# Designing a minibinder against the phosphohistidine phosphatase SixA

A protein surface that mixes charged and nonpolar groups poses a double problem. A partner gains by covering the nonpolar parts, but every polar group it strips of water needs a new hydrogen bond or a countercharge, and one small fold must meet both demands at once. Here the surface belongs to the phosphohistidine phosphatase SixA of Oleiharenicola lentus, and the partner is a minibinder of 64 residues.

Target sequence: MRRMTIYLIRHAHAVEGDDDARRPLSDKGRRQIRAMAKFLRRSGRLKTREFWHSPLERAKNTAALLAGDMELDAKLSEVAGVEPYANPATMAAKLKSIRRSVAVVGHEPHLSALATLLILGRAEHPVLVLKKGAVAALERKDGRWALRWQVSPKEIA

Starting binder: SSSPYDATGFRLVSAEPVEYDENGKPKIVSFVFENKDGLRIELPSNEPSEEAIRALLREHLRPQ

All structures and outcomes below are computed predictions, and none comes from an assay. Each candidate is built on the best design so far, called the reference, and is compared with it. Mutations always belong to the binder. The first reference is the starting design, which has no reliably modelled position on the target.

## 1. p.Ser30Pro + p.Leu61Phe

The binder's Ser30 lies in its second strand and Leu61 in the loop after its helix; neither has an assignable target contact. The predicted interaction with the target suffers. The candidate's placement is uncertain too. Proline lacks a backbone NH and may disturb the strand, though its effect cannot be separated from that of the phenylalanine.

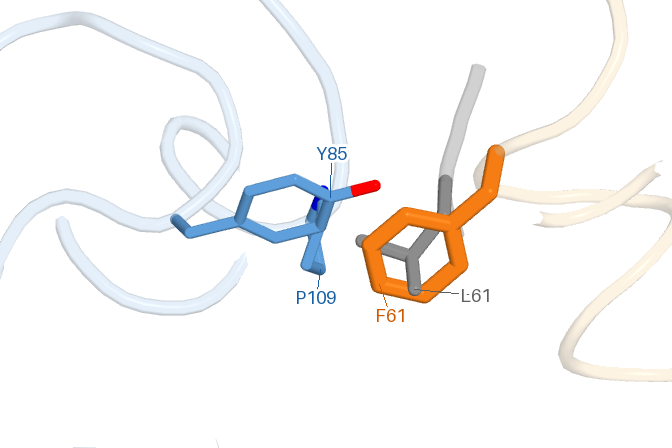
Close-up of p.Leu61Phe near target Tyr85 and Pro109, with the old binder overlaid on the new pose, the old side chain gray, the new one orange and target residues blue. Dashes in these pictures mark polar contacts in a single prediction; the description keeps to bonds found in a majority of the models.

## 2. p.Val18Tyr + p.Ile41Val + p.Asn46Lys

These mutations enlarge a residue in the first strand, trim one in the third and put a positive charge in the following loop, all at positions without known partners. The computed effect on binding is unfavorable. No dependable complex emerges, so contacts cannot explain the decline.

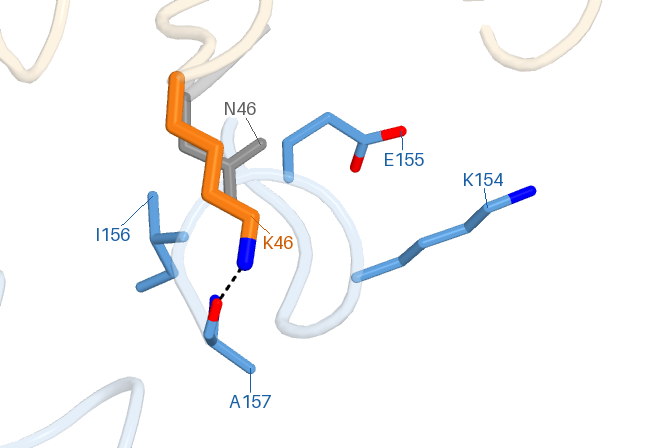
Close-up of p.Asn46Lys with target Lys154, Glu155, Ile156 and Ala157.

## 3. p.Ile41Phe + p.Leu61Thr

Two aliphatic residues with no established contacts change: one becomes aromatic in the third strand, the other small and polar in the terminal loop. Taken together, they appear roughly binding-neutral in the prediction. The binder is still not placed convincingly, and the starting design remains the reference.

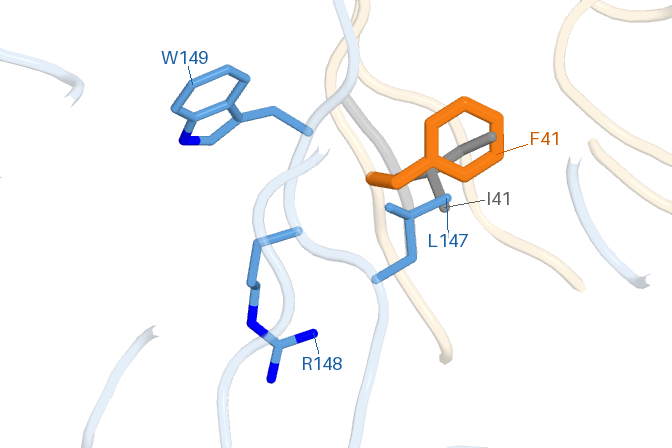
Close-up of p.Ile41Phe with target Leu147, Arg148 and Trp149.

## 4. p.Leu43Gly + p.His60Ser

Side-chain bulk is removed from the third strand and the end of the helix, where neither original residue has a defined partner. The calculation gives weaker binding to the target. The pose stays unresolved. Glycine generally destabilizes strands, which may contribute.

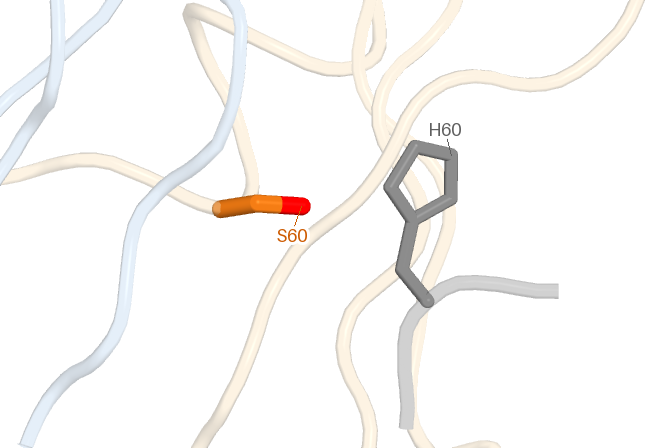
Close-up of p.His60Ser, with the old binder overlaid on the new pose and no target residue near enough to draw.

## 5. p.Glu19Val + p.Glu42Lys + p.Leu56Ser

The first strand loses an acid, a charge in the third is reversed, and a helix leucine becomes polar. None of the three has known contacts. The modelled interaction suffers, again without a trustworthy pose. The added net positive charge or a less stable helix could be responsible.

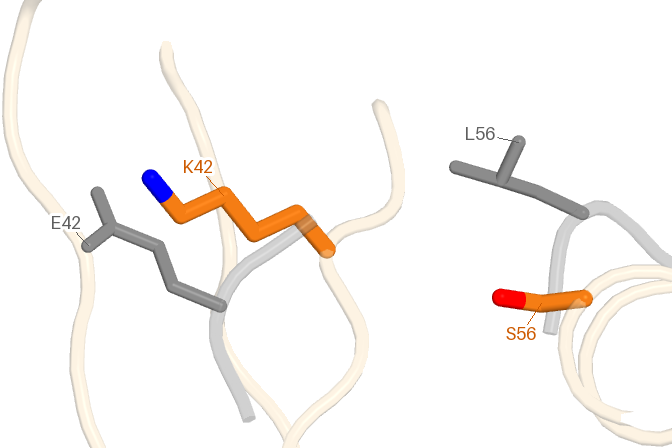
Close-up of p.Glu42Lys + p.Leu56Ser, with the old binder overlaid on the new pose and no target residue within drawing range.

## 6. p.Glu42Trp + p.His60Lys + p.Leu61Ile

A large aromatic replaces the third-strand acid, while two neighbors change where the helix ends; their original contacts are undefined. The predicted effect on binding is unfavorable. Tryptophan offers a broad surface for burial, but no reliable interface forms around it.

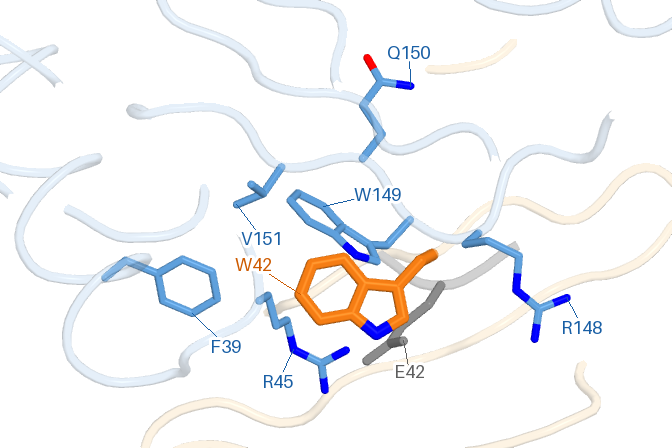
Close-up of p.Glu42Trp with target Phe39, Arg45 and Arg148 through Val151.

## 7. p.Glu19His + p.Ser45Thr + p.Leu61Thr

The first strand exchanges an acid for an imidazole, and threonine enters the third strand and terminal loop, all at sites without assigned contacts. Together these appear to disfavor modelled binding. With the placement still doubtful, no single mutation can be blamed.

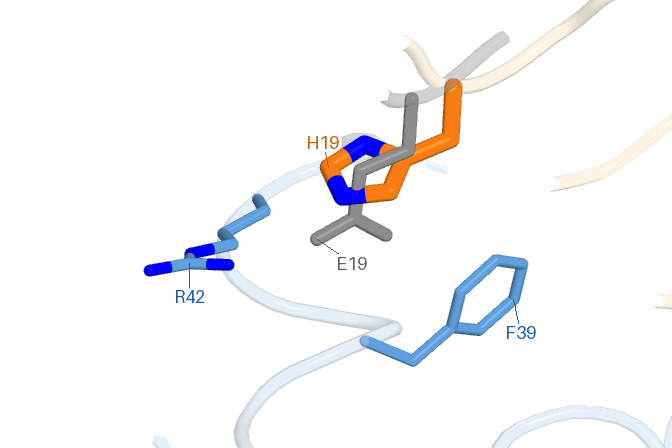
Close-up of p.Glu19His with target Phe39 and Arg42.

## 8. p.Ile28Val + p.Glu42Trp

The second strand loses a methylene group and the third receives tryptophan; neither old residue has an identified partner. Computed binding to the target is weaker. The complex remains ill-defined, and the conservative companion mutation does not isolate the tryptophan's effect.

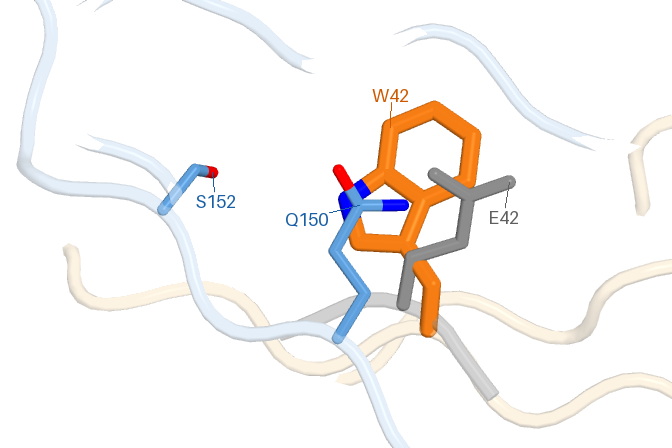
Close-up of p.Glu42Trp with target Gln150 and Ser152, the old binder overlaid on the new pose.

## 9. p.Val18Trp + p.Leu43Asn + p.Pro44Val

The first strand gains a bulky ring, and the third gives up a leucine and a proline, none with known target contacts. The predicted interaction suffers, and no credible pose appears. As in candidate 4, losing the binder's nonpolar Leu43 may play a part.

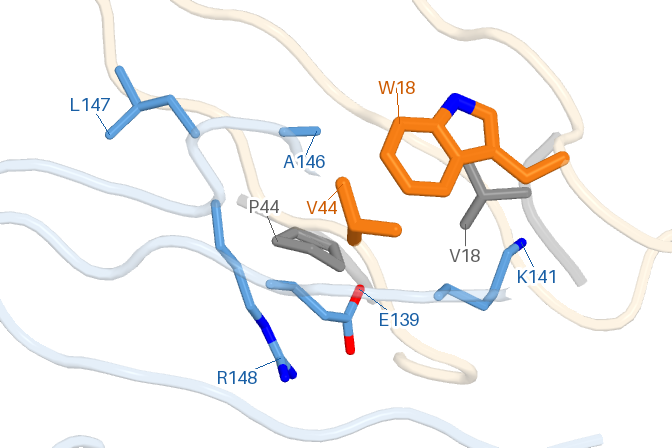
Close-up of p.Pro44Val + p.Val18Trp with target Glu139, Lys141 and Ala146 through Arg148, the old binder overlaid on the new pose.

## 10. p.Glu42Trp + p.Asn46Glu

This pair in effect moves a negative charge from the third strand to the next loop, between positions with no defined contacts. Its computed effect on binding is unfavorable, and the placement remains uncertain. Tryptophan at binder position 42 has now accompanied a decline with three different sets of companions, suggesting that it suits the position poorly.

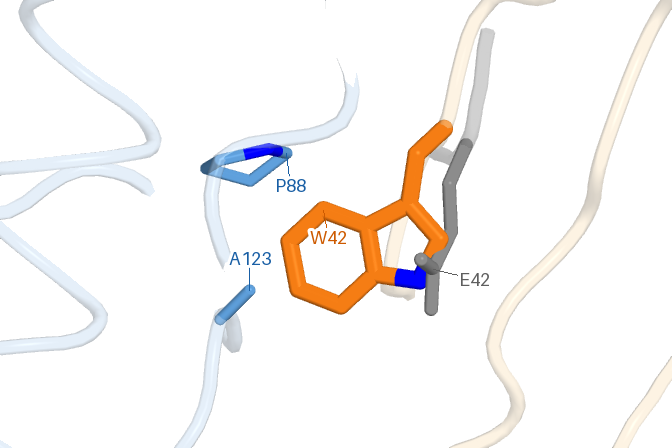
Close-up of p.Glu42Trp with target Pro88 and Ala123, the old binder overlaid on the new pose.

## 11. p.Ile28Trp + p.Ile41Phe + p.Asn46Phe

Aromatic rings enter the second strand, the third strand and the loop beyond, replacing residues without established partners. The combination appears to disfavor predicted binding. No secure pose results, so extra hydrophobic area alone seems insufficient to orient this binder.

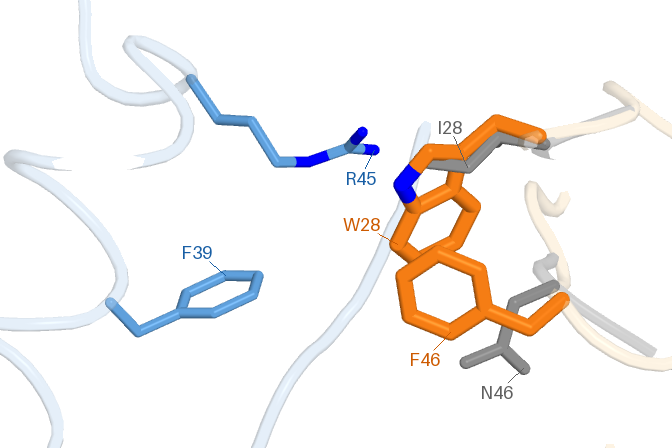
Close-up of p.Asn46Phe + p.Ile28Trp with target Phe39 and Arg45, the old binder overlaid on the new pose.

## 12. p.Glu19Asp + p.Ile28Phe

The first-strand acid is shortened and a second-strand isoleucine becomes aromatic; contacts are unknown for both. The calculation gives weaker binding. The model supplies no dependable contacts to say why.

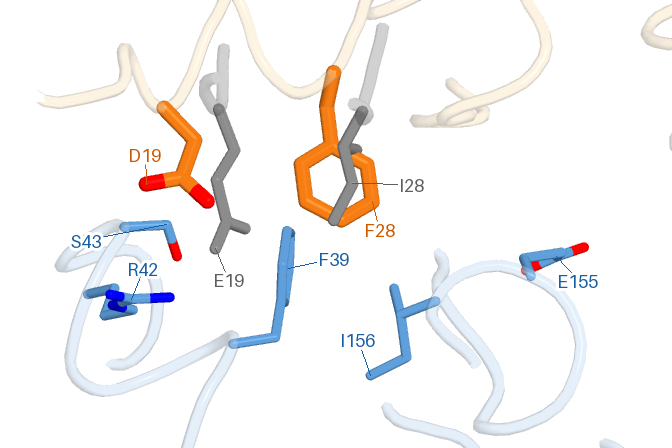
Close-up of p.Ile28Phe + p.Glu19Asp with target Phe39, Arg42, Ser43, Glu155 and Ile156.

## 13. p.Glu19Lys + p.Leu56Ser

A first-strand charge is reversed and the helix leucine again becomes serine, neither having an assigned partner. The modelled interaction suffers, with the pose unresolved. Every replacement of the binder's Glu19 has accompanied a decline, although none has come alone.

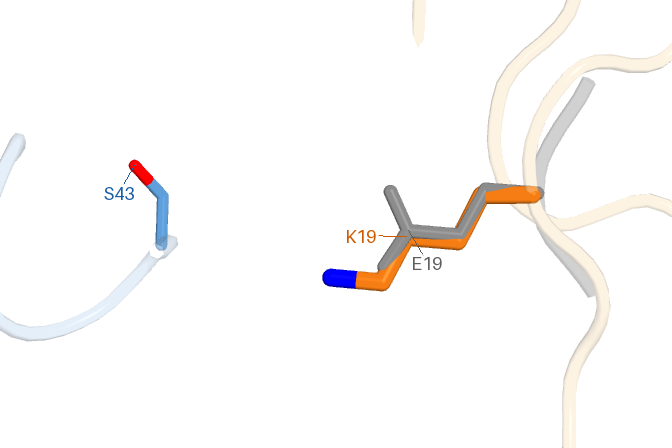
Close-up of p.Glu19Lys with target Ser43, the old binder overlaid on the new pose.

## 14. p.Glu42Asp + p.Arg62Tyr

The third-strand acid is shortened and a terminal-loop arginine becomes aromatic; neither has defined contacts. The predicted effect on binding is strongly favorable, and this candidate becomes the reference.

A definite interface now appears. The binder's Asp42 forms a salt bridge with target Arg45, rests against Trp149 and makes backbone hydrogen bonds with Arg148 and Gln150, pairing the binder's strand with a target strand. The binder's Tyr62 lies along the target loop of Pro126, Val127, Leu128 and Val129, and its backbone bonds to that of Val127.

The shorter acid plausibly holds its charge where the target's arginine can meet it, which lysine and tryptophan could not do. The tyrosine ring probably suits the nonpolar loop better than a charged arginine. Either mutation, or both, may account for the gain.

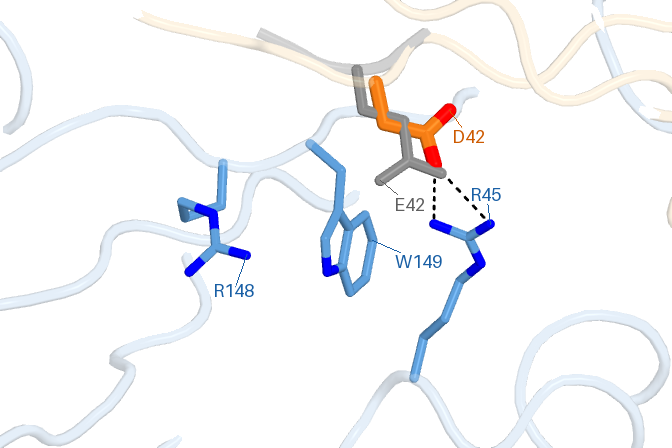
Close-up of p.Glu42Asp with target Arg45, Arg148 and Trp149.

## 15. p.Ala7Glu + p.His60Arg

The binder's Ala7, in the opening loop, has no persistent target contact. Its His60, at the end of the helix, touches target Gln150 and Glu155 and shares a backbone hydrogen bond with Val129. Taken together, the mutations appear about neutral for predicted binding, and the reference stands.

Glu7 also makes no lasting contact. Arg60 keeps the backbone bond and the Gln150 contact and forms a salt bridge with target Glu155, while the binder's Glu59 no longer sits close to that like charge. The electrostatics look better, but the cost of desolvating an ion pair may cancel its benefit.

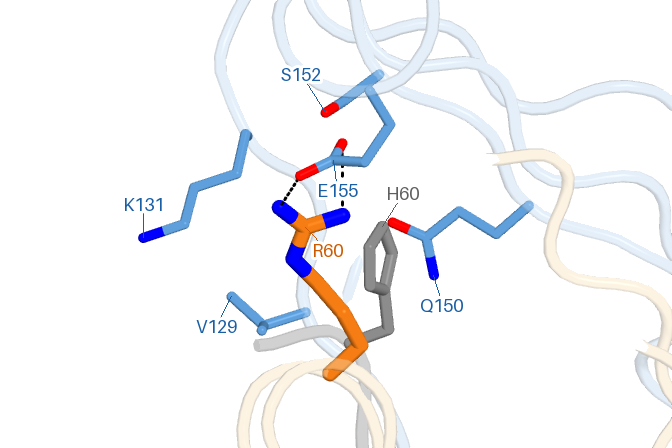
Close-up of p.His60Arg with target Val129, Lys131, Gln150, Ser152 and Glu155.

## 16. p.Ser45Arg + p.Leu61Thr

The binder's Ser45, in the third strand, sits against target Glu155. Its Leu61, in the terminal loop, only grazes target Val127, Leu128 and Leu147. Computed binding is much weaker, and the reference is retained.

The defined pose is lost altogether. An arginine beside a glutamate looks attractive, but it may not fit a space that serine fills. Threonine may also remove useful nonpolar support, and its presence in the neutral candidate 3 says little, since that design had no settled interface to lose.

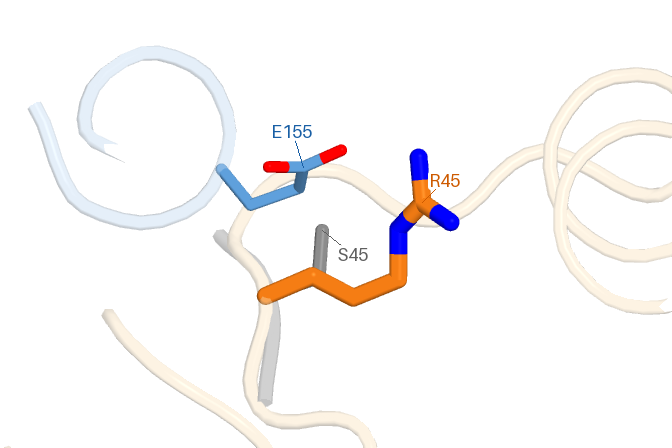
Close-up of p.Ser45Arg with target Glu155.

## 17. p.Val18Ile + p.Ile53Ala + p.His60Arg

The binder's Val18, in the first strand, and Ile53, in the helix, have no steady target contacts. Its His60 touches target Gln150 and Glu155 and bonds through its backbone to Val129. The predicted interaction benefits greatly, and this candidate becomes the reference.

Ile18 reaches target Phe39, while Ala53 makes no regular contact. Arg60 keeps the backbone bond and forms a salt bridge with target Glu155, but no longer touches Gln150. The binder's Asp42 loses its contact with target Trp149, and the close approach of its Glu59 to target Glu155 disappears.

Because p.His60Arg brought no clear gain in candidate 15, the other mutations probably matter, alone or in concert with it. Isoleucine's extra carbon may close a gap to the target's phenylalanine. The larger tyrosine and tryptophan tried there came with other mutations and without a settled pose, so they set no firm size limit. Any effect of Ala53 is presumably indirect.

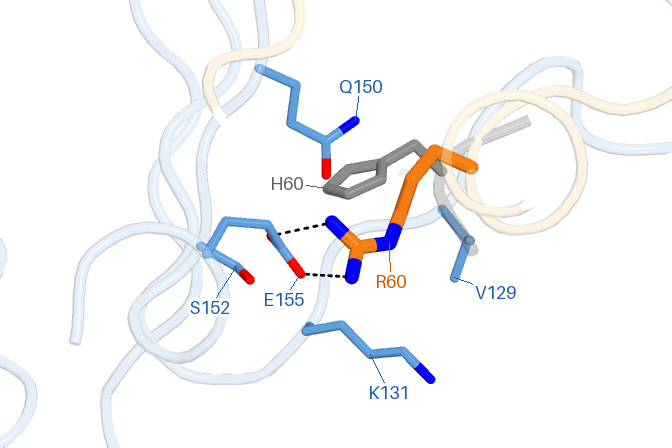
Close-up of p.His60Arg with target Val129, Lys131, Gln150, Ser152 and Glu155.

## The resulting design

Candidate 17 is the best overall, with a confidently modelled interface and far better predicted binding than the start. It carries p.Val18Ile + p.Glu42Asp + p.Ile53Ala + p.His60Arg + p.Arg62Tyr.

Final binder: SSSPYDATGFRLVSAEPIEYDENGKPKIVSFVFENKDGLRIDLPSNEPSEEAARALLRERLYPQ

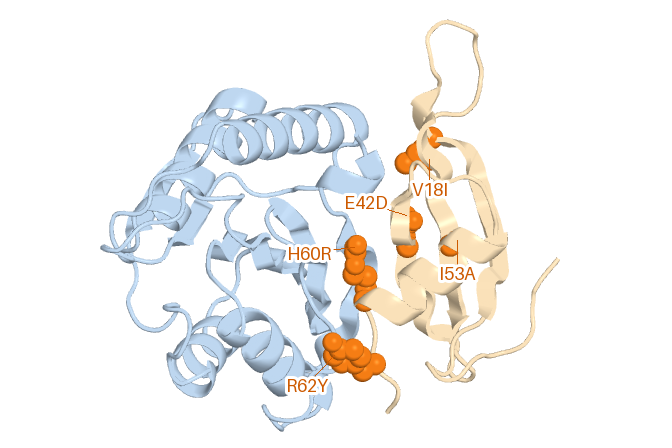
The whole final complex, with the target pale blue, the binder pale orange and side chains that differ from the start shown as orange spheres.

## What this target asks of a binder

The predictions favor a binder anchored by backbone hydrogen bonds: from position 42 to target Arg148 and Gln150, from 46 to Glu155, and from 60 and 62 to Val129 and Val127. The binder's Asn46 adds hydrogen bonds to the backbone of target Lys154 and Ala157.

Around these anchors, the favored design matches charges locally. Its Asp42 meets target Arg45, its Glu19 meets Arg42, and its Arg60 meets Glu155, which binder Ser45 and Leu56 also flank. Nonpolar side chains fill in the rest. Binder Ile18, Ile28 and Pro44 gather around target Phe39, with Ile28 also reaching Ile156. Binder Leu39, Ile41 and Leu43 follow the target strand at Ala146, Leu147 and Gln150, while Tyr62 and Gln64 cover target Pro126 and Val127.

The predictions argue against tryptophan or lysine at binder position 42, replacing Glu19 or Asn46, aromatics at 28, stripping the leucines at 43 and 56, and pairing arginine at 45 with threonine at 61. These warnings rest on combined mutations, mostly in designs without a reliable pose, so each is provisional. The models favor side chains sized to their local partners over added bulk or charge alone.